Designing a nanobody against maleylacetoacetate isomerase

Target, maleylacetoacetate isomerase: MQAGKPVLYSYFRSSCSWRVRIALALKGIDYDILPISLIKDGGQQFTKEFKTLNPMSQVPTLKIDGIILTQSLAIIEYLEETRPTPVRLLPQDPKKRAHVRMISDLIASGIQPLQNLSVLKKVGQETQLAWAQAVINSGFGALEHVLQSTAGKYCVGNEISMADLCLVPQVANAERFKVDLSSYPTINRINKTLLTMEAFQVSHPSRQPDTPPEFQA

Starting nanobody binder, numbered sequentially along its chain: DVQLVESGGGLVQPGGSLRLSCAYSGSFTIFDKVDWYRQAPGKERELVAGIAILEFYKADSTNYADSVKGRFTISRDSAKNTVYLQMNSLKPEDTAVYYCNAAFDFDDLGLDYWGQGTQVTVSS

The predicted pose of the binder on its target:
Amino acid sequence: MQAGKPVLYSYFRSSCSWRVRIALALKGIDYDILPISLIKDGGQQFTKEFKTLNPMSQVPTLKIDGIILTQSLAIIEYLEETRPTPVRLLPQDPKKRAHVRMISDLIASGIQPLQNLSVLKKVGQETQLAWAQAVINSGFGALEHVLQSTAGKYCVGNEISMADLCLVPQVANAERFKVDLSSYPTINRINKTLLTMEAFQVSHPSRQPDTPPEFQA
Amino acid sequence: DVQLVESGGGLVQPGGSLRLSCAYSGSFTIFDKVDWYRQAPGKERELVAGIAILEFYKADSTNYADSVKGRFTISRDSAKNTVYLQMNSLKPEDTAVYYCNAAFDFDDLGLDYWGQGTQVTVSS
């Protein structure tokens, strides 16, 4: 059926939603945001209407091309396959492309899910902050080591990739959990470089339609 | 799990001052935002003042209801896990139960906690 503009179901400071907003901005795709509050009404992601779109009750969820997609990396790879210009997020060289996916999965599977609030609620009351910090420090320690051989200006060489779209939101999570980034100089450098790019600025959590006034930039 | 305890309420004459405290403790104390609300008899609960605590910003940001701007000041002491509401130039219409609310979210969920309230009565 004909679909209108893509619709991104997003929460302004969901790190996974931010990954997709960066991708859409870099690809120059015009889209609408439909905000899903994780706080209002006990979490709008749990409504019957939203569960019909995504039975995992999670953002991001993207309605595009007459289909509904979930999982931020799957969404980004779909955008890469269907909108290869103006910016590619996966390298043509298979070795570099494998490194991009390796770093992306390290973050998206190895760090971010383990610091989710649903997980923090299951660890002991006095250990929640320490747990999140331990998960992020362990993952960033490994990532910093991997970047010694892959990094140039960005995570893999000198061209932006899906790995960079995963990195910046995860660094923001690290800051919220008071992780000391001075231990990760390559991560810190790449993050600061990426945050100067327009696509990261316009997609930033402080500049979204659902950003509360007190969090606006 | 998380507990918010308000204190500092009481009886005060018009023009007087009170300082309310909201102490938070428990399993999770990294809040994104702490707000003061109030509810007068027969009225709906209304936002009075809020303080947004760092995520993407270096400095806290504050907001106020128009009815209290210039008279009330919200602040925090992160070492004591406490948010304050300094209320100056109090008026009878400020009479209400004052509640603090802490909200936070991390990627997949949001949580919303309320204290039990502290009474403020402004009367001569």

All structures and binding outcomes here are computed predictions, not measurements.

Is binding predicted to weaken or strengthen when the binder has tyrosine in place of Lys33 and Leu109, valine in place of Ala103 and leucine in place of Gly110?

Result: It likely weakens, so the starting design stays. Position 33 loses its salt bridge to target Glu214, and position 110 trades a backbone hydrogen bond with target Leu38 for one with Lys121. Binder Asp107 also loses hydrogen bonds. No single mutation can be blamed.

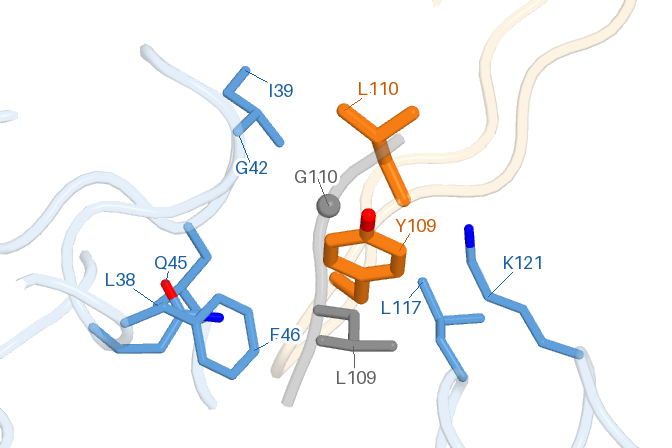
Tyrosine and leucine in place of Leu109 and Gly110 (old gray, new orange), near target Leu38, Leu117 and Lys121 (blue). These views use one predicted model apiece and draw its polar contacts as dashes; a bond that most other predictions lack is treated as absent in the text.

Which prediction, beneficial, detrimental or neutral, fits tyrosine in place of Phe56, arginine in place of Ala103, leucine in place of Phe106 and aspartate in place of Leu109?

Result: Beneficial, as modelled; this candidate becomes the best design so far. Binder Asp109 still touches target Leu117 and pairs its negative charge with Lys121, as leucine cannot. Binder Tyr56 reaches target His204 and Pro205, while binder Leu106 adds target Asn173 to its neighbours. Any of these may contribute.

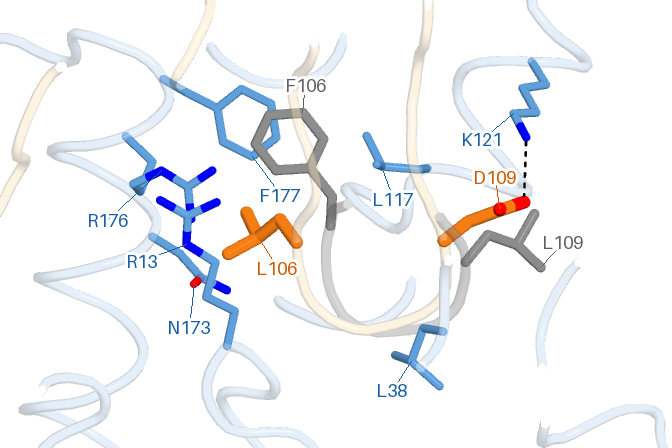
Leucine and aspartate in place of Phe106 and Leu109, near target Lys121, Asn173 and Phe177.

Does predicted binding go up, go down or stay flat with glutamate in place of Asp105?

Result: Down, in the prediction. Either acid bonds to target Tyr11 and Arg13, but binder Asp107 now loses hydrogen bonds to target Arg13 and Gln115. The longer acid may nudge the CDR3 loop out of position.

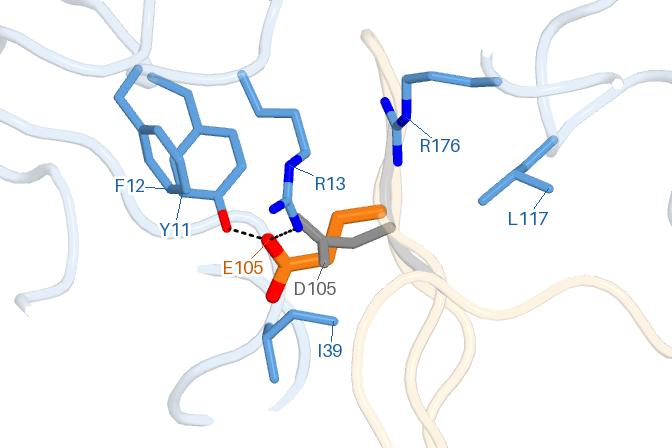
Glutamate in place of Asp105, near target Tyr11 and Arg13.

Could arginine in place of Lys33 boost predicted affinity?

Result: No, binding likely stays level, and lysine remains. Both form a salt bridge with target Glu214, suggesting that either positive side chain serves.

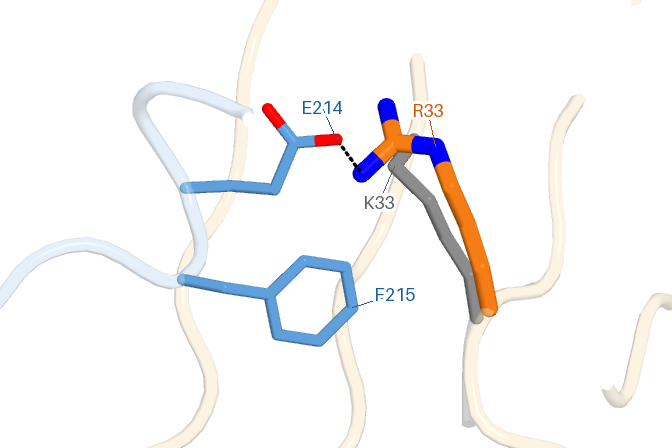
Arginine in place of Lys33, near target Glu214 and Phe215.

Which way does predicted affinity shift with tyrosine in place of Phe28, arginine in place of Asp32, asparagine in place of Asp107 and histidine in place of Asp109?

Result: Downward; expected affinity drops sharply. This candidate cannot be placed reliably on the target, so its contacts are unknown. It gives up acids that pair with target Arg13, Arg176 and Lys121, plus the extensively hydrogen-bonded binder Asp107. Lost charge complementarity is a plausible cause.

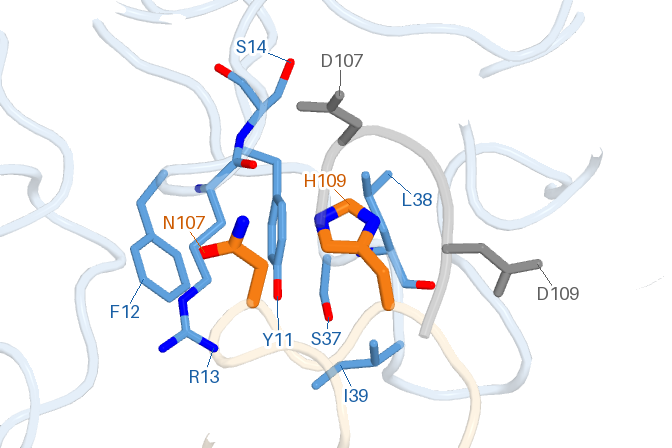
Asparagine and histidine in place of Asp107 and Asp109, overlaid on the earlier design's pose near target Arg13, Ser14 and Leu38.

Does the modelled association weaken or strengthen with asparagine in place of Asp105, glycine in place of Leu106, glutamate in place of Asp107 and phenylalanine in place of Tyr113?

Result: It is predicted to weaken. Binder Asn105 lacks the bonds to target Tyr11 and Arg13, and glycine has no side chain to rest against target Asn173 and Phe177. Binder Glu107 keeps most of aspartate's hydrogen bonds, though the individual effects cannot be separated.

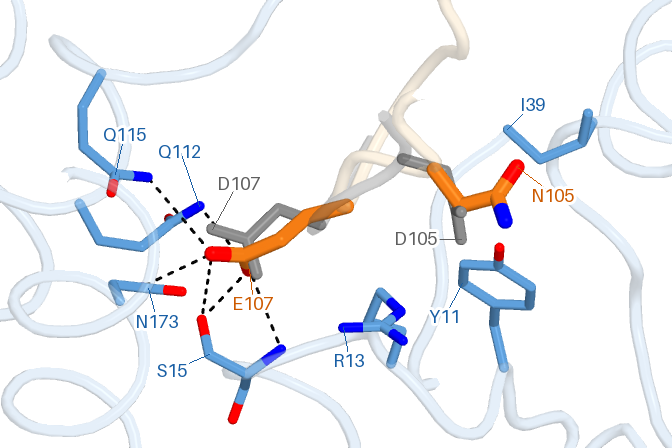
Asparagine and glutamate in place of Asp105 and Asp107, near target Tyr11, Arg13 and Ser15.

Is tryptophan in place of Asp105 predicted to be beneficial, detrimental or neutral?

Result: Detrimental, as computed. The large ring lies against target Tyr11, Phe12, Ile39, Pro212 and Phe215, but aspartate's hydrogen bonds and salt bridge disappear. Added nonpolar contact apparently fails to compensate.

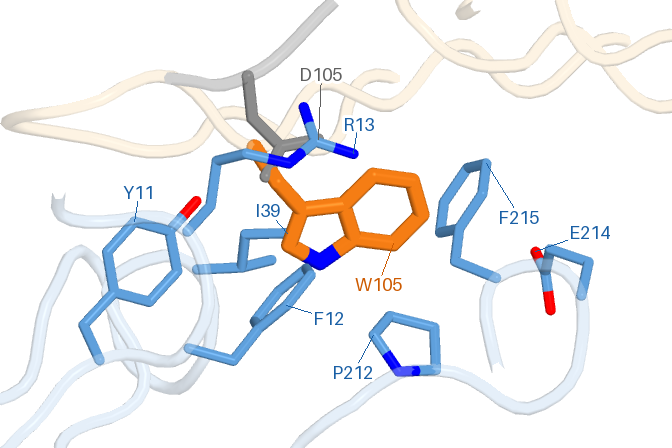
Tryptophan in place of Asp105, near target Tyr11, Phe12 and Phe215.

Up, down or flat: how does tyrosine in place of Gly110 affect predicted binding?

Result: Up, as modelled, making this the best design so far. The backbone hydrogen bond to target Lys121 persists, and the new ring settles against target Leu38 and Ile39. Binder Arg103 also closes on that isoleucine. Covering this hydrophobic patch probably explains the gain.

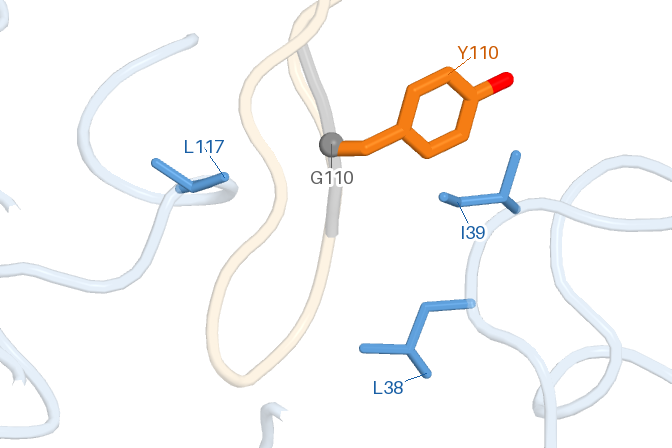
Tyrosine in place of Gly110, near target Leu38 and Ile39.

Could arginine in place of Ile53 tighten the modelled binding?

Result: No, it likely stays level, so isoleucine is kept. Isoleucine makes no consistent contact, and arginine only grazes target Arg13 and Phe215, suggesting a peripheral position.

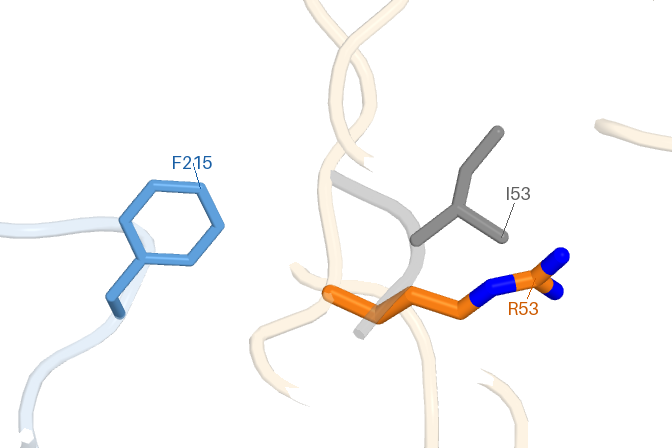
Arginine in place of Ile53, near target Phe215.

In which direction does glycine in place of Ala52 move predicted affinity?

Result: Neither; it is likely unchanged, and alanine stays. Removing the methyl group gives up packing against target Glu214 and Phe215, which seems to contribute little.

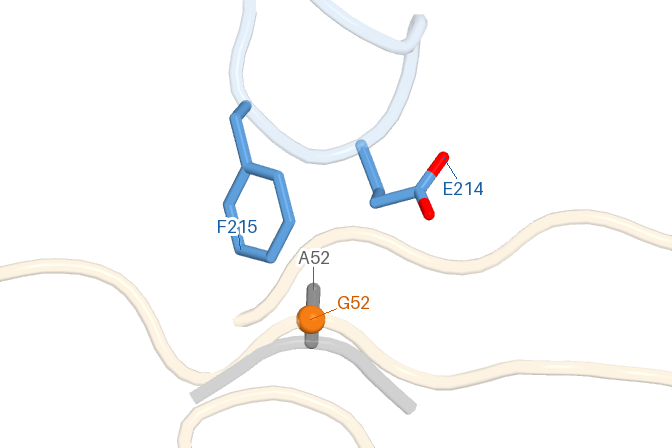
Glycine in place of Ala52, near target Glu214 and Phe215.

Is predicted binding weaker or stronger with glycine in place of Ser27, phenylalanine in place of Tyr57, lysine in place of Tyr110 and glutamate in place of Tyr113?

Result: Weaker, as computed. Binder Lys110 reaches target Ile39 but not Leu38, and position 27 exchanges contacts with target Gln125 and Glu126 for a backbone bond to Leu129. These losses may outweigh binder Phe57's new contacts with target Ser206 and Ala217.

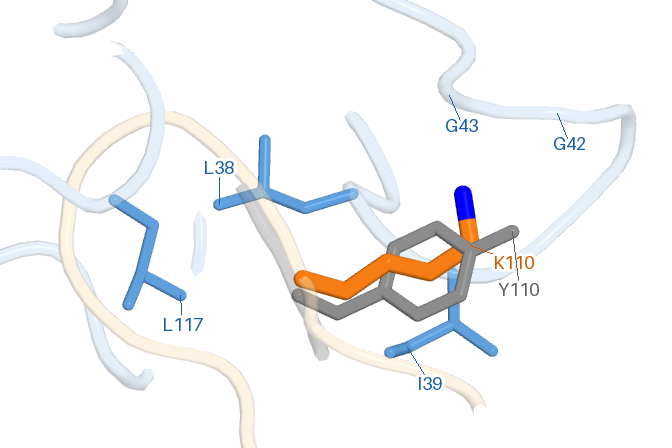
Lysine in place of Tyr110, near target Leu38 and Ile39.

Which label suits the predicted effect of aspartate in place of Glu55: beneficial, detrimental or neutral?

Result: Neutral, as modelled, and glutamate remains. The shorter acid still forms the salt bridge with target Lys178, so either length appears adequate.

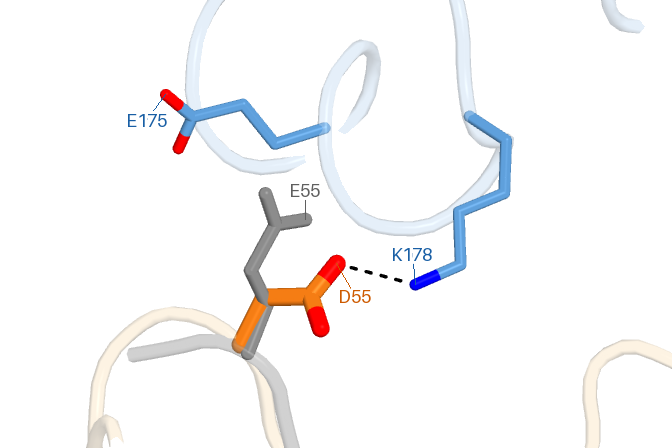
Aspartate in place of Glu55, near target Glu175 and Lys178.

With alanine in place of Leu111, is expected binding up, down or flat?

Result: Down, in the prediction. Leucine rests against target Leu117 and Lys121, whereas alanine only brushes the former. It is probably too short to supply that nonpolar contact.

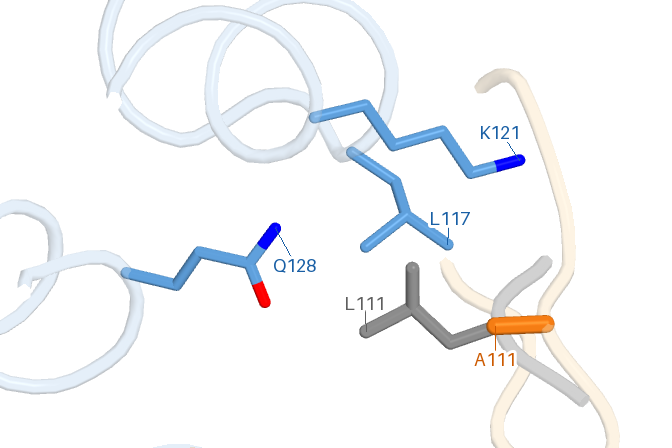
Alanine in place of Leu111, near target Leu117 and Lys121.

Could predicted affinity rise with tyrosine in place of Ile30, glutamate in place of Asp32, leucine in place of Asp108 and valine in place of Tyr110?

Result: No, it likely falls steeply. Binder Asp108 hydrogen-bonds to target Leu117 and Ser118; leucine's side chain cannot, and lies instead near target Leu38 and Val59. Binder Val110 loses tyrosine's packing, while Glu32 keeps its salt bridges. Positions 108 and 110 are plausible causes, but neither is isolated here.

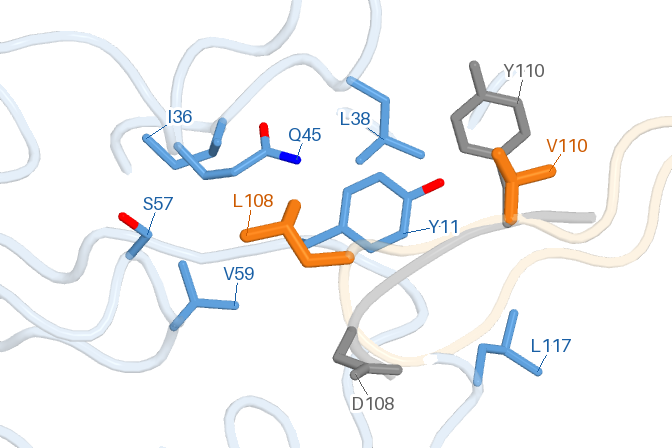
Leucine and valine in place of Asp108 and Tyr110, near target Leu38, Gln45 and Val59.

Which way does glutamine in place of Asp105 shift predicted affinity?

Result: Neither way; it is likely unchanged, so aspartate stays. Glutamine loses the salt bridge to target Arg13 but retains the hydrogen bonds to Tyr11 and Arg176, suggesting that charge is dispensable here. Contacts at this position alone do not explain why similarly sized glutamate fares worse in an earlier design.

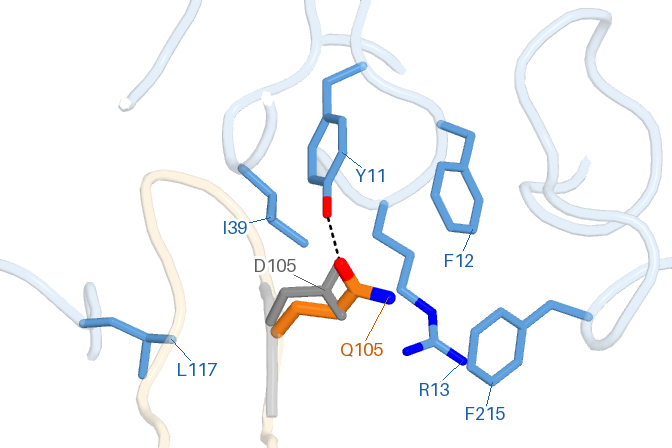
Glutamine in place of Asp105, near target Tyr11 and Arg13.

The best design overall carries Tyr56, Arg103, Leu106, Asp109 and Tyr110, and is predicted to bind far better than the starting nanobody: DVQLVESGGGLVQPGGSLRLSCAYSGSFTIFDKVDWYRQAPGKERELVAGIAILEYYKADSTNYADSVKGRFTISRDSAKNTVYLQMNSLKPEDTAVYYCNARFDLDDDYLDYWGQGTQVTVSS

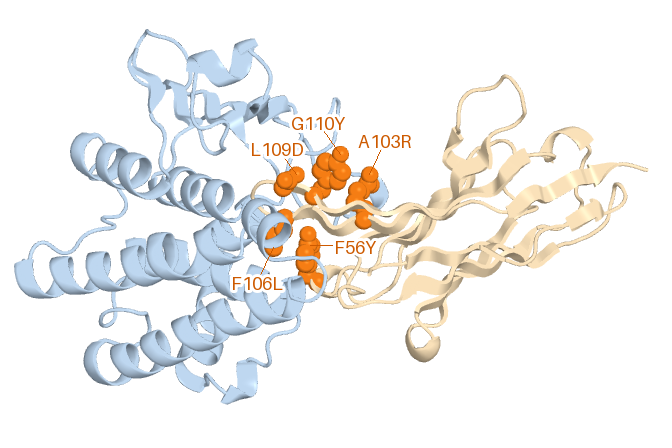
The final complex, with the target pale blue, the binder pale orange and the mutated side chains as orange spheres.

The predictions favor a binder whose CDR3 combines acidic and hydrophobic side chains. Single mutations support tyrosine at 110, covering target Leu38 and Ile39, and leucine at 111, against target Leu117 and Lys121. Position 105 suits aspartate or glutamine, hydrogen-bonded to target Tyr11.

Contacts and grouped mutations suggest, less directly, keeping binder Asp107 and Asp108 for their hydrogen bonds, Leu106 and Tyr56 for packing, and acids at 32 and 109 facing target Arg13, Arg176 and Lys121. Binder position 33 accepts lysine or arginine, and 55 accepts either acid. The predictions disfavor glutamate or tryptophan at 105, alanine at 111, and combinations that strip the acids from 32, 107, 108 or 109.